Mutating a nanobody against a Desulfobulbus HPr domain-containing protein

The target, an HPr domain-containing protein from Desulfobulbus sp.: MSVESLECRVNNPKGIHCRVATRIAEIVSSHDSQVQIAGSEKSADCASILDILSLALTRNSRVVFTADGRDAAVVLDALQSLLAKTEDP

The starting nanobody, numbered sequentially like the target: EVQLVESGGGLVQPGGSLRLSCTTSTSISSLIVVGWYRQAPGKQRELVASIFNGGNTDYADSMKGRFTISRDNARNTVFLEMNNLTTEDTAVYYCNAFLYRRGAPIENYWGQGTQVTVSS

In silico complex, binder last:
């Protein structure tokens, strides 16, 4: 299995708030990769909605997702698409 | 364990320039975010600039236009170019990095800091 990473920008005007964090965790739970997220100052396990929220990521924050697993590229694509949207999931 | 070593600090006159270096003990490509922080006496540590593993950069608003973060993967080094320095830039500057290894949580590492003093 390979480690993959993907840089994204948070486009949602409210940042990574509860609905976005929930959708991140849902995407991750439906894939076979361990996923983490890092901003400039903190990182979190994407399986934990509370840990994701603790990052306090706002609109235009830059983040890196890391994925380790057999579908790492697929889950990263899904997460990139999610963060690119300005509307709540 | 990853080690981060800062260098390039020193005494400089107002209006002057310095380039700080942060050299890592591991390949810089495995560091997913590298940042420069500073702490002036009596103040809280603050983020100055970050560079992400894709090469994109972010700056604190007060540093835009004067400071530039960059990296040289071949030398395992991240730089902070500081121009037009004022006495308010006097601080200890720290390198900070996030490392990802397979099977482990992302880890945060700090350097020991390098002193920058701006004085006439």
């Amino acid at each position: 299995m390979s480690v993959e990473s993907l840089e994204c920008r948070v486009n949602n005007p409210k940042g990574i708030h509860c609905r976005v964090a929930t959708r991140i965790a849902e995407i991750v739970s439906s894939h076979d990769s361990q996923v983490q997220i890092a901003g400039s100052e903190k990182s979190a396990d994407c399986a934990s909605i509370l840990d994701i929220l603790s990052l306090a990521l706002t609109r235009n924050s830059r983040v890196v997702f890391t994925a380790d697993g057999r579908d790492a590229a697929v889950v990263l694509d899904a997460l990139q698409s999610l963060l690119a949207k300005t509307e709540d999931p | 364990e990853v080690q981060l070593v800062e260098s390039g600090g020193g005494l400089v006159q107002p209006g002057g320039s310095l380039r700080l270096s942060c050299t890592t003990s591991t390949s810089i490509s495995s560091l997913i975010v590298v940042g420069w922080y500073r702490q002036a006496p009596g103040k809280q540590r603050e983020l100055v600039a970050s560079i992400f593993n894709g090469g994109n950069t972010d700056y604190a608003d007060s540093m835009k236009g004067r400071f530039t973060i960059s990296r040289d993967n071949a030398r395992n080094t991240v730089f902070l170019e500081m121009n037009n320095l004022t006495t308010e830039d006097t601080a200890v500057y720290y390198c900070n990095a996030f490392l990802y290894r397979r099977g482990a949580p992302i880890e945060n590492y700090w350097g020991q800091g390098t002193q920058v003093t701006v004085s006439s």

All structures and binding effects here are computed, not measured, and may be mistaken.

1. In terms of predicted binding, the nanobody with p.Asn56Asp and p.Ala104Leu is a long step backward from the starting template. In the template, Asn56 in CDR2 hydrogen-bonds to target Glu7, and the backbone of Ala104 in CDR3 bonds to target Gln36. The mutant cannot be placed reliably on the target. Aspartate may repel Glu7, though the bulkier leucine could also contribute.

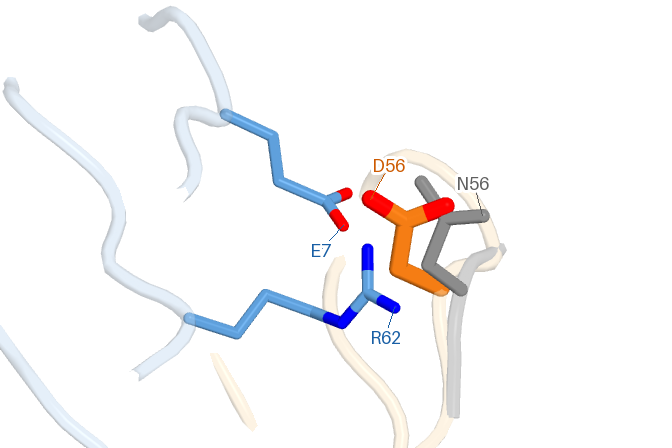
p.Asn56Asp is overlaid on the template's pose near target Glu7 and Arg62, with the old side chain gray, the new one orange and target residues blue. In every panel, a dashed line is a polar contact in that particular model; the text goes by what most predictions agree on, which may be fewer bonds.

2. Binding with p.Ile28Val, p.Asn53Ser and p.Phe98Arg is predicted to worsen. Position 28 in CDR1 makes no lasting contact either way, while Ser53 in CDR2 loses asparagine's hydrogen bond to target Ser5. In CDR3, Phe98 lies against the target's Ser40–Lys42 loop; Arg98 instead bonds to the target's Gly39 backbone and touches Val64. The whole nanobody shifts, so the cause is hard to localize.

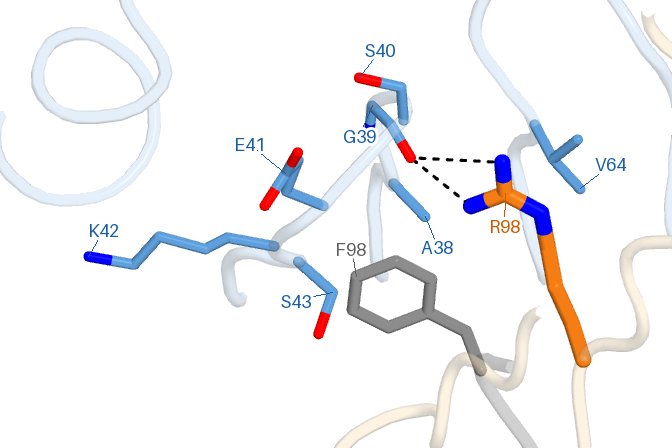
p.Phe98Arg is shown with target Ala38 through Ser43 and Val64.

3. For the p.Asp58Thr and p.Ile106Pro mutant, the modelled strength of binding shrinks sharply. The template's Asp58 forms salt bridges with target Arg9 and Arg62, and Ile106 rests on target Gln36 and Ser43, its backbone bonding to Gln36. No dependable pose emerges, but threonine lacks the charge and proline lacks a backbone NH, so either could be costly.

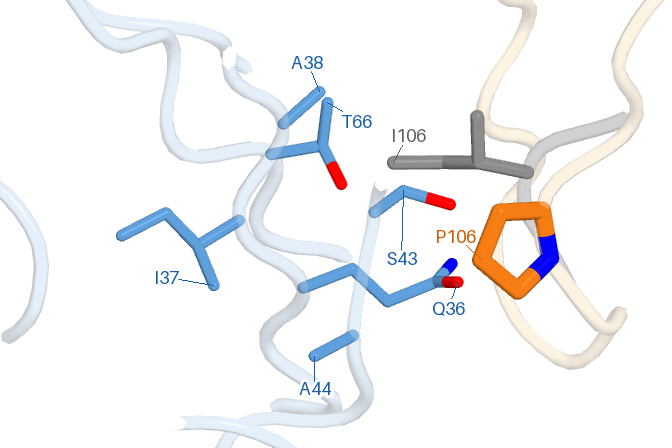
p.Ile106Pro is overlaid on the template's pose near target Gln36, Ser43 and Thr66.

4. Seemingly, the p.Ser50Asn and p.Phe52Trp mutant's computed affinity is lower than the template's. In CDR2, Ser50 hydrogen-bonds to target Ser40, and Phe52 covers target strand residues Glu7, Arg62, Val63 and Val64. Both replacements are larger and may crowd this patch, although the mutant's placement is uncertain.

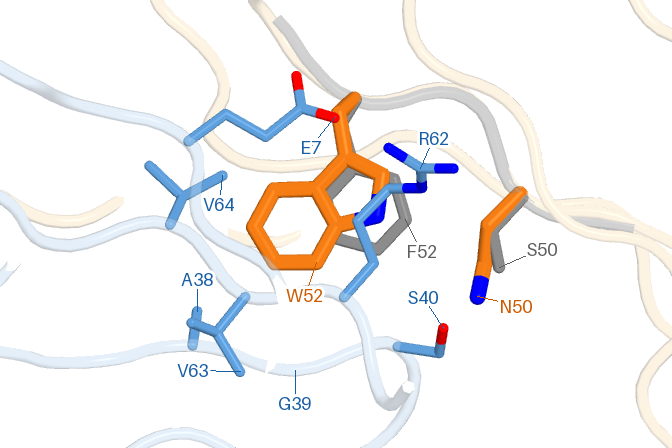
p.Phe52Trp and p.Ser50Asn are overlaid on the template's pose near target Ser40, Arg62 and Val64.

5. Combining p.Val33Asn with p.Arg102Glu is a large predicted loss for binding. Val33 in CDR1 only grazes the target, whereas Arg102 in CDR3 touches target Met1 and Val3 and forms a salt bridge with Asp68. With no trustworthy pose, we can only infer that glutamate repels Asp68 or that asparagine fits poorly in valine's place.

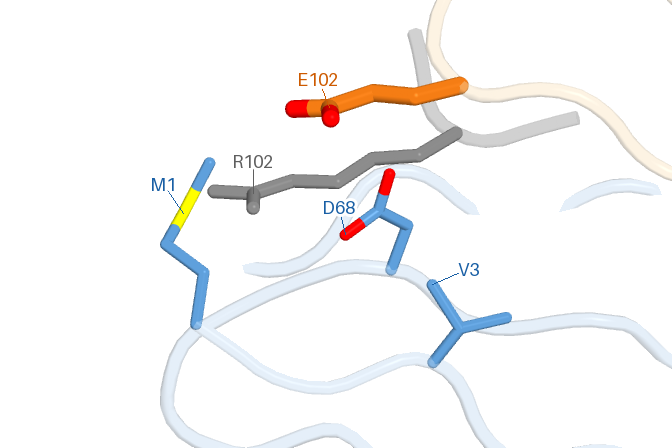
p.Arg102Glu is shown with target Met1, Val3 and Asp68.

6. Together, p.Ser50Asn, p.Phe52His and p.Phe98Pro greatly weaken predicted binding to the target. They replace the hydroxyl that bonds to target Ser40 and the phenyl rings lying on the target's strands and loop. The pose is unresolved; histidine may be too polar for its site, and proline may distort the base of CDR3.

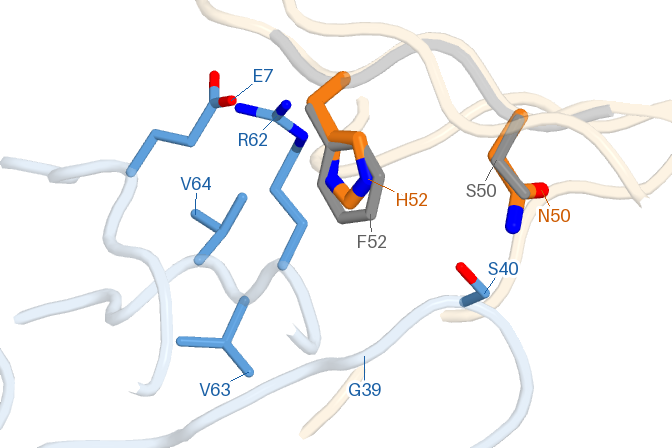
p.Phe52His and p.Ser50Asn are overlaid on the template's pose near target Glu7, Ser40 and Val64.

7. In terms of predicted binding, p.Arg102Asn with p.Pro105Gly is a large improvement, and this mutant becomes the template. Asn102 gives up the salt bridge to target Asp68 and makes no stable contact, while Gly105, like proline, merely brushes target Gln36. Elsewhere, nanobody Leu47 gains target Glu41, Asn53 gains target Val64, Phe98 trades target Ser40 for Ser43, and Ala104 loses its backbone bond. A more flexible CDR3 might let the nanobody settle differently, but neither mutation can be credited alone.

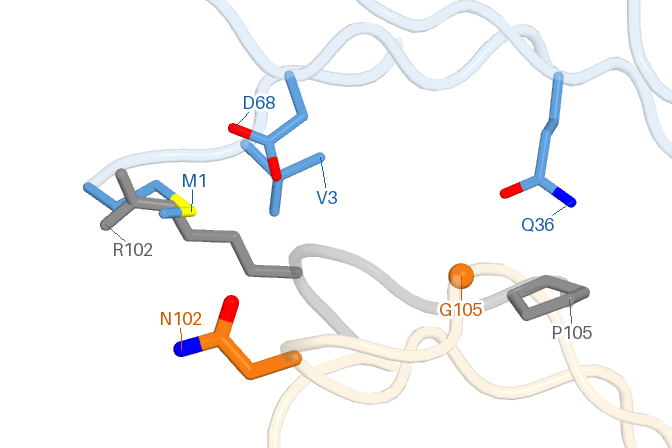
p.Arg102Asn and p.Pro105Gly are shown with target Met1, Val3, Gln36 and Asp68.

8. Binding with p.Phe52Trp and p.Phe98Gln is expected to worsen severely. The template's Phe52 sits on target Glu7, Arg62 and Val64, and its Phe98 on target Glu41 through Ser43. The mutant has no convincing placement, perhaps because one ring grows too large while the other disappears.

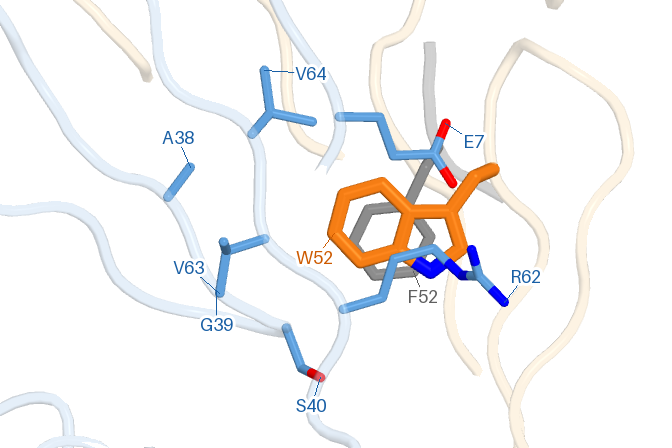
p.Phe52Trp is shown with target Glu7, Arg62 and Val64.

9. For the p.Phe98Gln and p.Asn102Arg mutant, the predicted strength of binding shrinks greatly. Gln98 exchanges the ring's loop packing for a hydrogen bond to the target's Gly39 backbone, and Arg102 recovers the salt bridge with target Asp68. However, nanobody Ser50 and Asn53 lose their hydrogen bonds, and Leu47 moves from target Glu41 to Ser40. These losses may outweigh the new polar contacts.

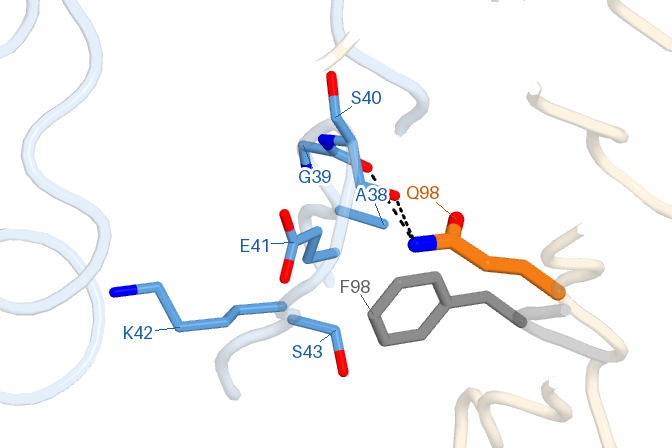
p.Phe98Gln is shown with target Ala38 through Ser43.

10. With p.Phe52Leu, p.Asn56Asp and p.Phe98Trp, computed affinity appears much lower than the template's. No reliable pose is available to explain this. Leucine offers target Arg62 and Val64 less surface, aspartate again brings negative charge toward target Glu7, and tryptophan may be too bulky beside the target's loop.

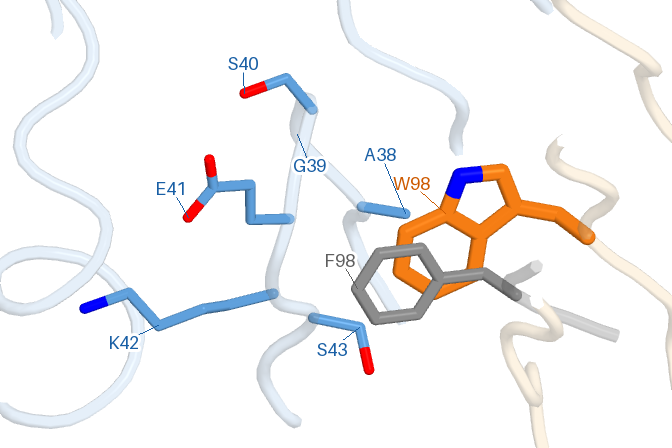
p.Phe98Trp is shown with target Ala38 through Ser43.

11. Pairing p.Ile32Val with p.Asn56Ser is a predicted gain for binding, and both enter the template. Val32 in CDR1 keeps isoleucine's contact with target Val64 but no longer reaches Thr66. Ser56 retains the hydrogen bond to target Glu7 and also bonds to Arg62. A small hydroxyl that both donates and accepts plausibly suits these opposite charges, though valine may share the credit.

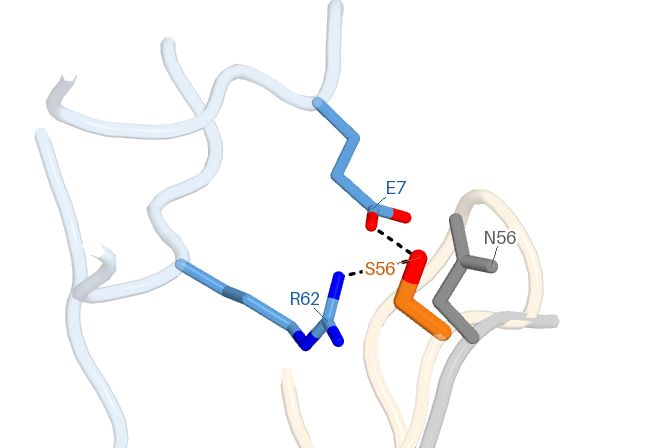
p.Asn56Ser is shown with target Glu7 and Arg62.

12. Together, p.Phe52Trp, p.Phe98Gln and p.Tyr100Val sharply weaken modelled binding. Trp52 keeps target Arg62 and Val64 but loses Glu7, and Gln98 only skims target Ser40. Tyr100 in CDR3 lies on target Val3 and Thr66 and hydrogen-bonds to Asp68, whereas Val100 meets target Gln36 and Ser43. The nanobody changes position, suggesting that these aromatic residues help orient the template.

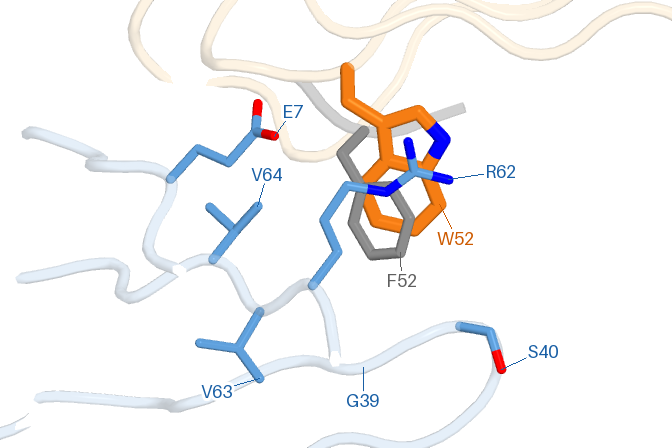
p.Phe52Trp is shown with target Glu7, Ser40, Arg62 and Val64.

13. In terms of predicted binding, p.Val32Gln with p.Asn53Thr and p.Gly105Val is a major step backward. The template's Val32 and Asn53 both touch target Val64, and Asn53 bonds to target Ser5. The mutant's pose is unclear. Glutamine may suit that hydrophobic spot poorly, threonine may miss Ser5, and valine may restrict CDR3.

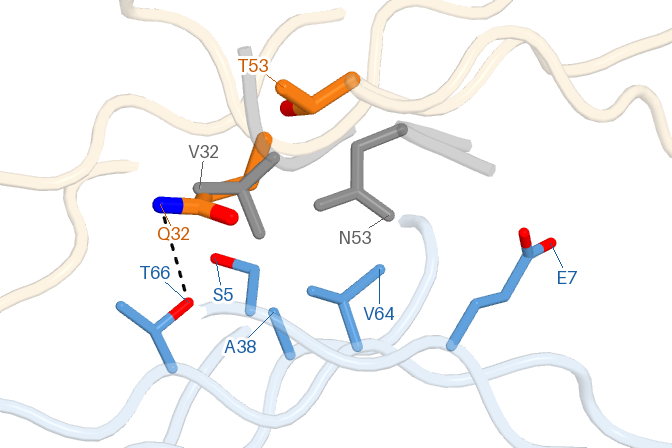
p.Val32Gln and p.Asn53Thr are shown with target Ser5, Val64 and Thr66.

14. Binding with p.Tyr100Asn and p.Ile106Gln is predicted to worsen greatly. The template's Tyr100 and Ile106 together cover target Val3, Gln36, Ser43 and Thr66. Polar amides probably cannot replace that packing, although the mutant cannot be positioned well enough to tell.

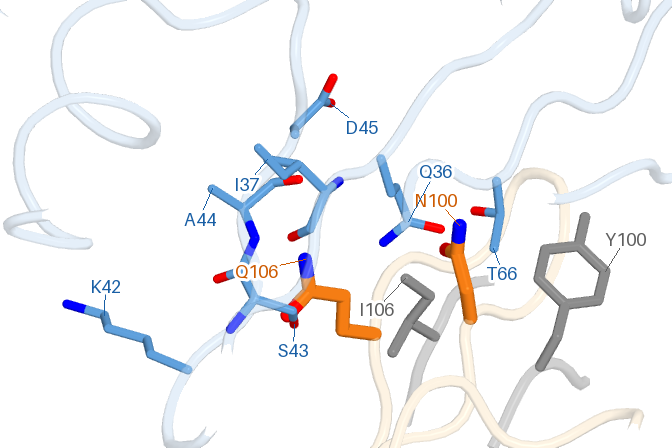
p.Ile106Gln and p.Tyr100Asn are overlaid on the template's pose near target Gln36, Ser43 and Thr66.

15. For the p.Asp58Thr, p.Phe98Gln and p.Asn102Arg mutant, the predicted strength of binding grows, making it the template. Thr58 trades a salt bridge with target Arg62 for a hydrogen bond to Ser40. Gln98 replaces ring packing with bonds to the target's Gly39 and Ser40 backbone, and Arg102 pairs with target Asp68 again. Nanobody Tyr100 gains packing, while Asn53 and Ile106 lose hydrogen bonds. Compare mutant 9, which also carries Gln98 and Arg102: only positions 32, 56 and 58 differ. Thr58 may cooperate with Gln98 around target Ser40, but its effect is not isolated.

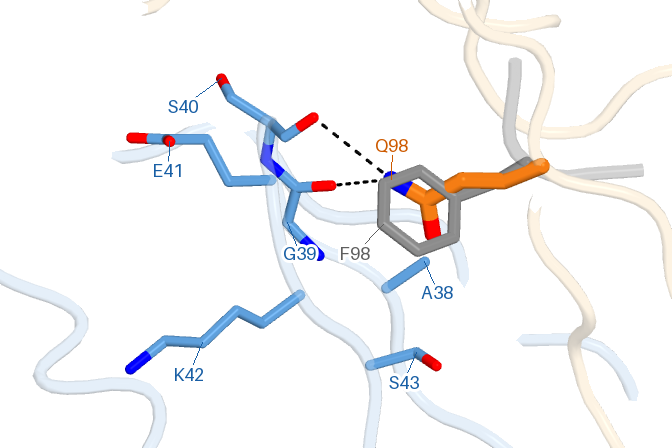
p.Phe98Gln is shown with target Ala38 through Ser43.

16. The p.Ser56Asn and p.Gln98Arg mutant's computed affinity seems far lower than the template's. It replaces the serine bonded to target Glu7 and the glutamine bonded to the target's loop backbone, and yields no credible pose. Asn56 bonds to Glu7 in earlier templates, so the long, charged arginine, also present in mutant 2, is the likelier suspect.

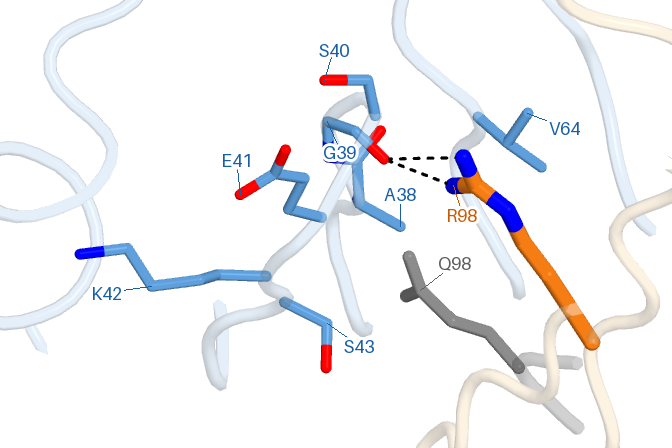
p.Gln98Arg is shown with target Ala38 through Ser43 and Val64.

17. Combining p.Asn53Ser, p.Ser56Asn and p.Tyr100Asn is a heavy predicted loss for binding. The template's Asn53 now hardly meets the target, Ser56 bonds to target Glu7, and Tyr100 spans target Val3, Gln36, Thr66 and Asp68. Losing that broad ring is a plausible cause, but the pose is uncertain and the mutations are not separated.

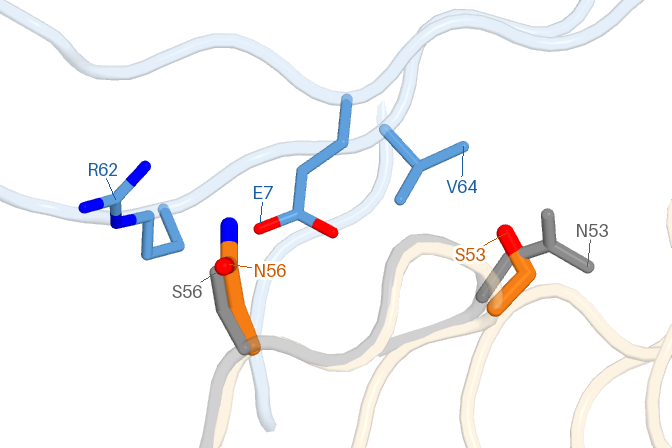
p.Ser56Asn and p.Asn53Ser are overlaid on the template's pose near target Glu7, Arg62 and Val64.

Mutant 15 is the best design overall, predicted to bind far better than the start, with a confidently modelled interface. It carries p.Ile32Val, p.Asn56Ser, p.Asp58Thr, p.Phe98Gln and p.Pro105Gly, with position 102 back to arginine.

Its sequence: EVQLVESGGGLVQPGGSLRLSCTTSTSISSLVVVGWYRQAPGKQRELVASIFNGGSTTYADSMKGRFTISRDNARNTVFLEMNNLTTEDTAVYYCNAQLYRRGAGIENYWGQGTQVTVSS

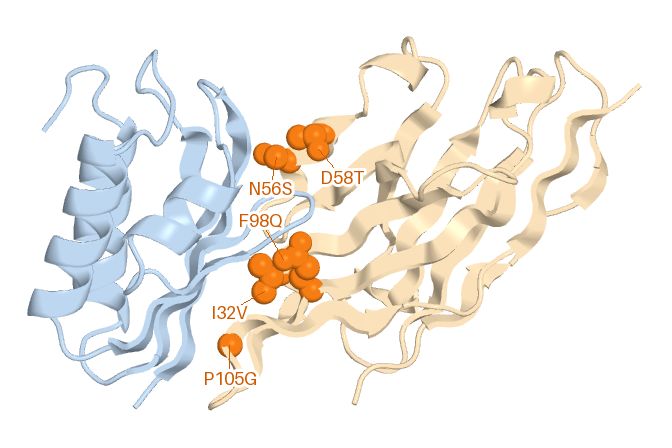
The final complex shows the target in pale blue and the nanobody in pale orange, with side chains that differ from the start as orange spheres.

Against this target's strands, the predictions favor aromatic and aliphatic side chains: nanobody Phe52 on target Arg62 and Val64, Val32 on target Val64, Tyr100 across target Val3, Thr66 and Asp68, and Ile106 beside target Gln36. Around these they favor matched polar groups, with Ser56 at target Glu7 and the combination of Thr58 and Gln98 at the target's Gly39–Ser40 loop with Arg102 at target Asp68. That salt bridge appears dispensable in a design with Phe98 and Gly105.

The predictions disfavor every tested replacement of nanobody Phe52, Tyr100 or Ile106, as well as acids facing target Glu7 or Asp68 and arginine at nanobody position 98. Because every mutant carries several mutations, these preferences describe combinations, and the same side chain can fare differently when its neighbours change.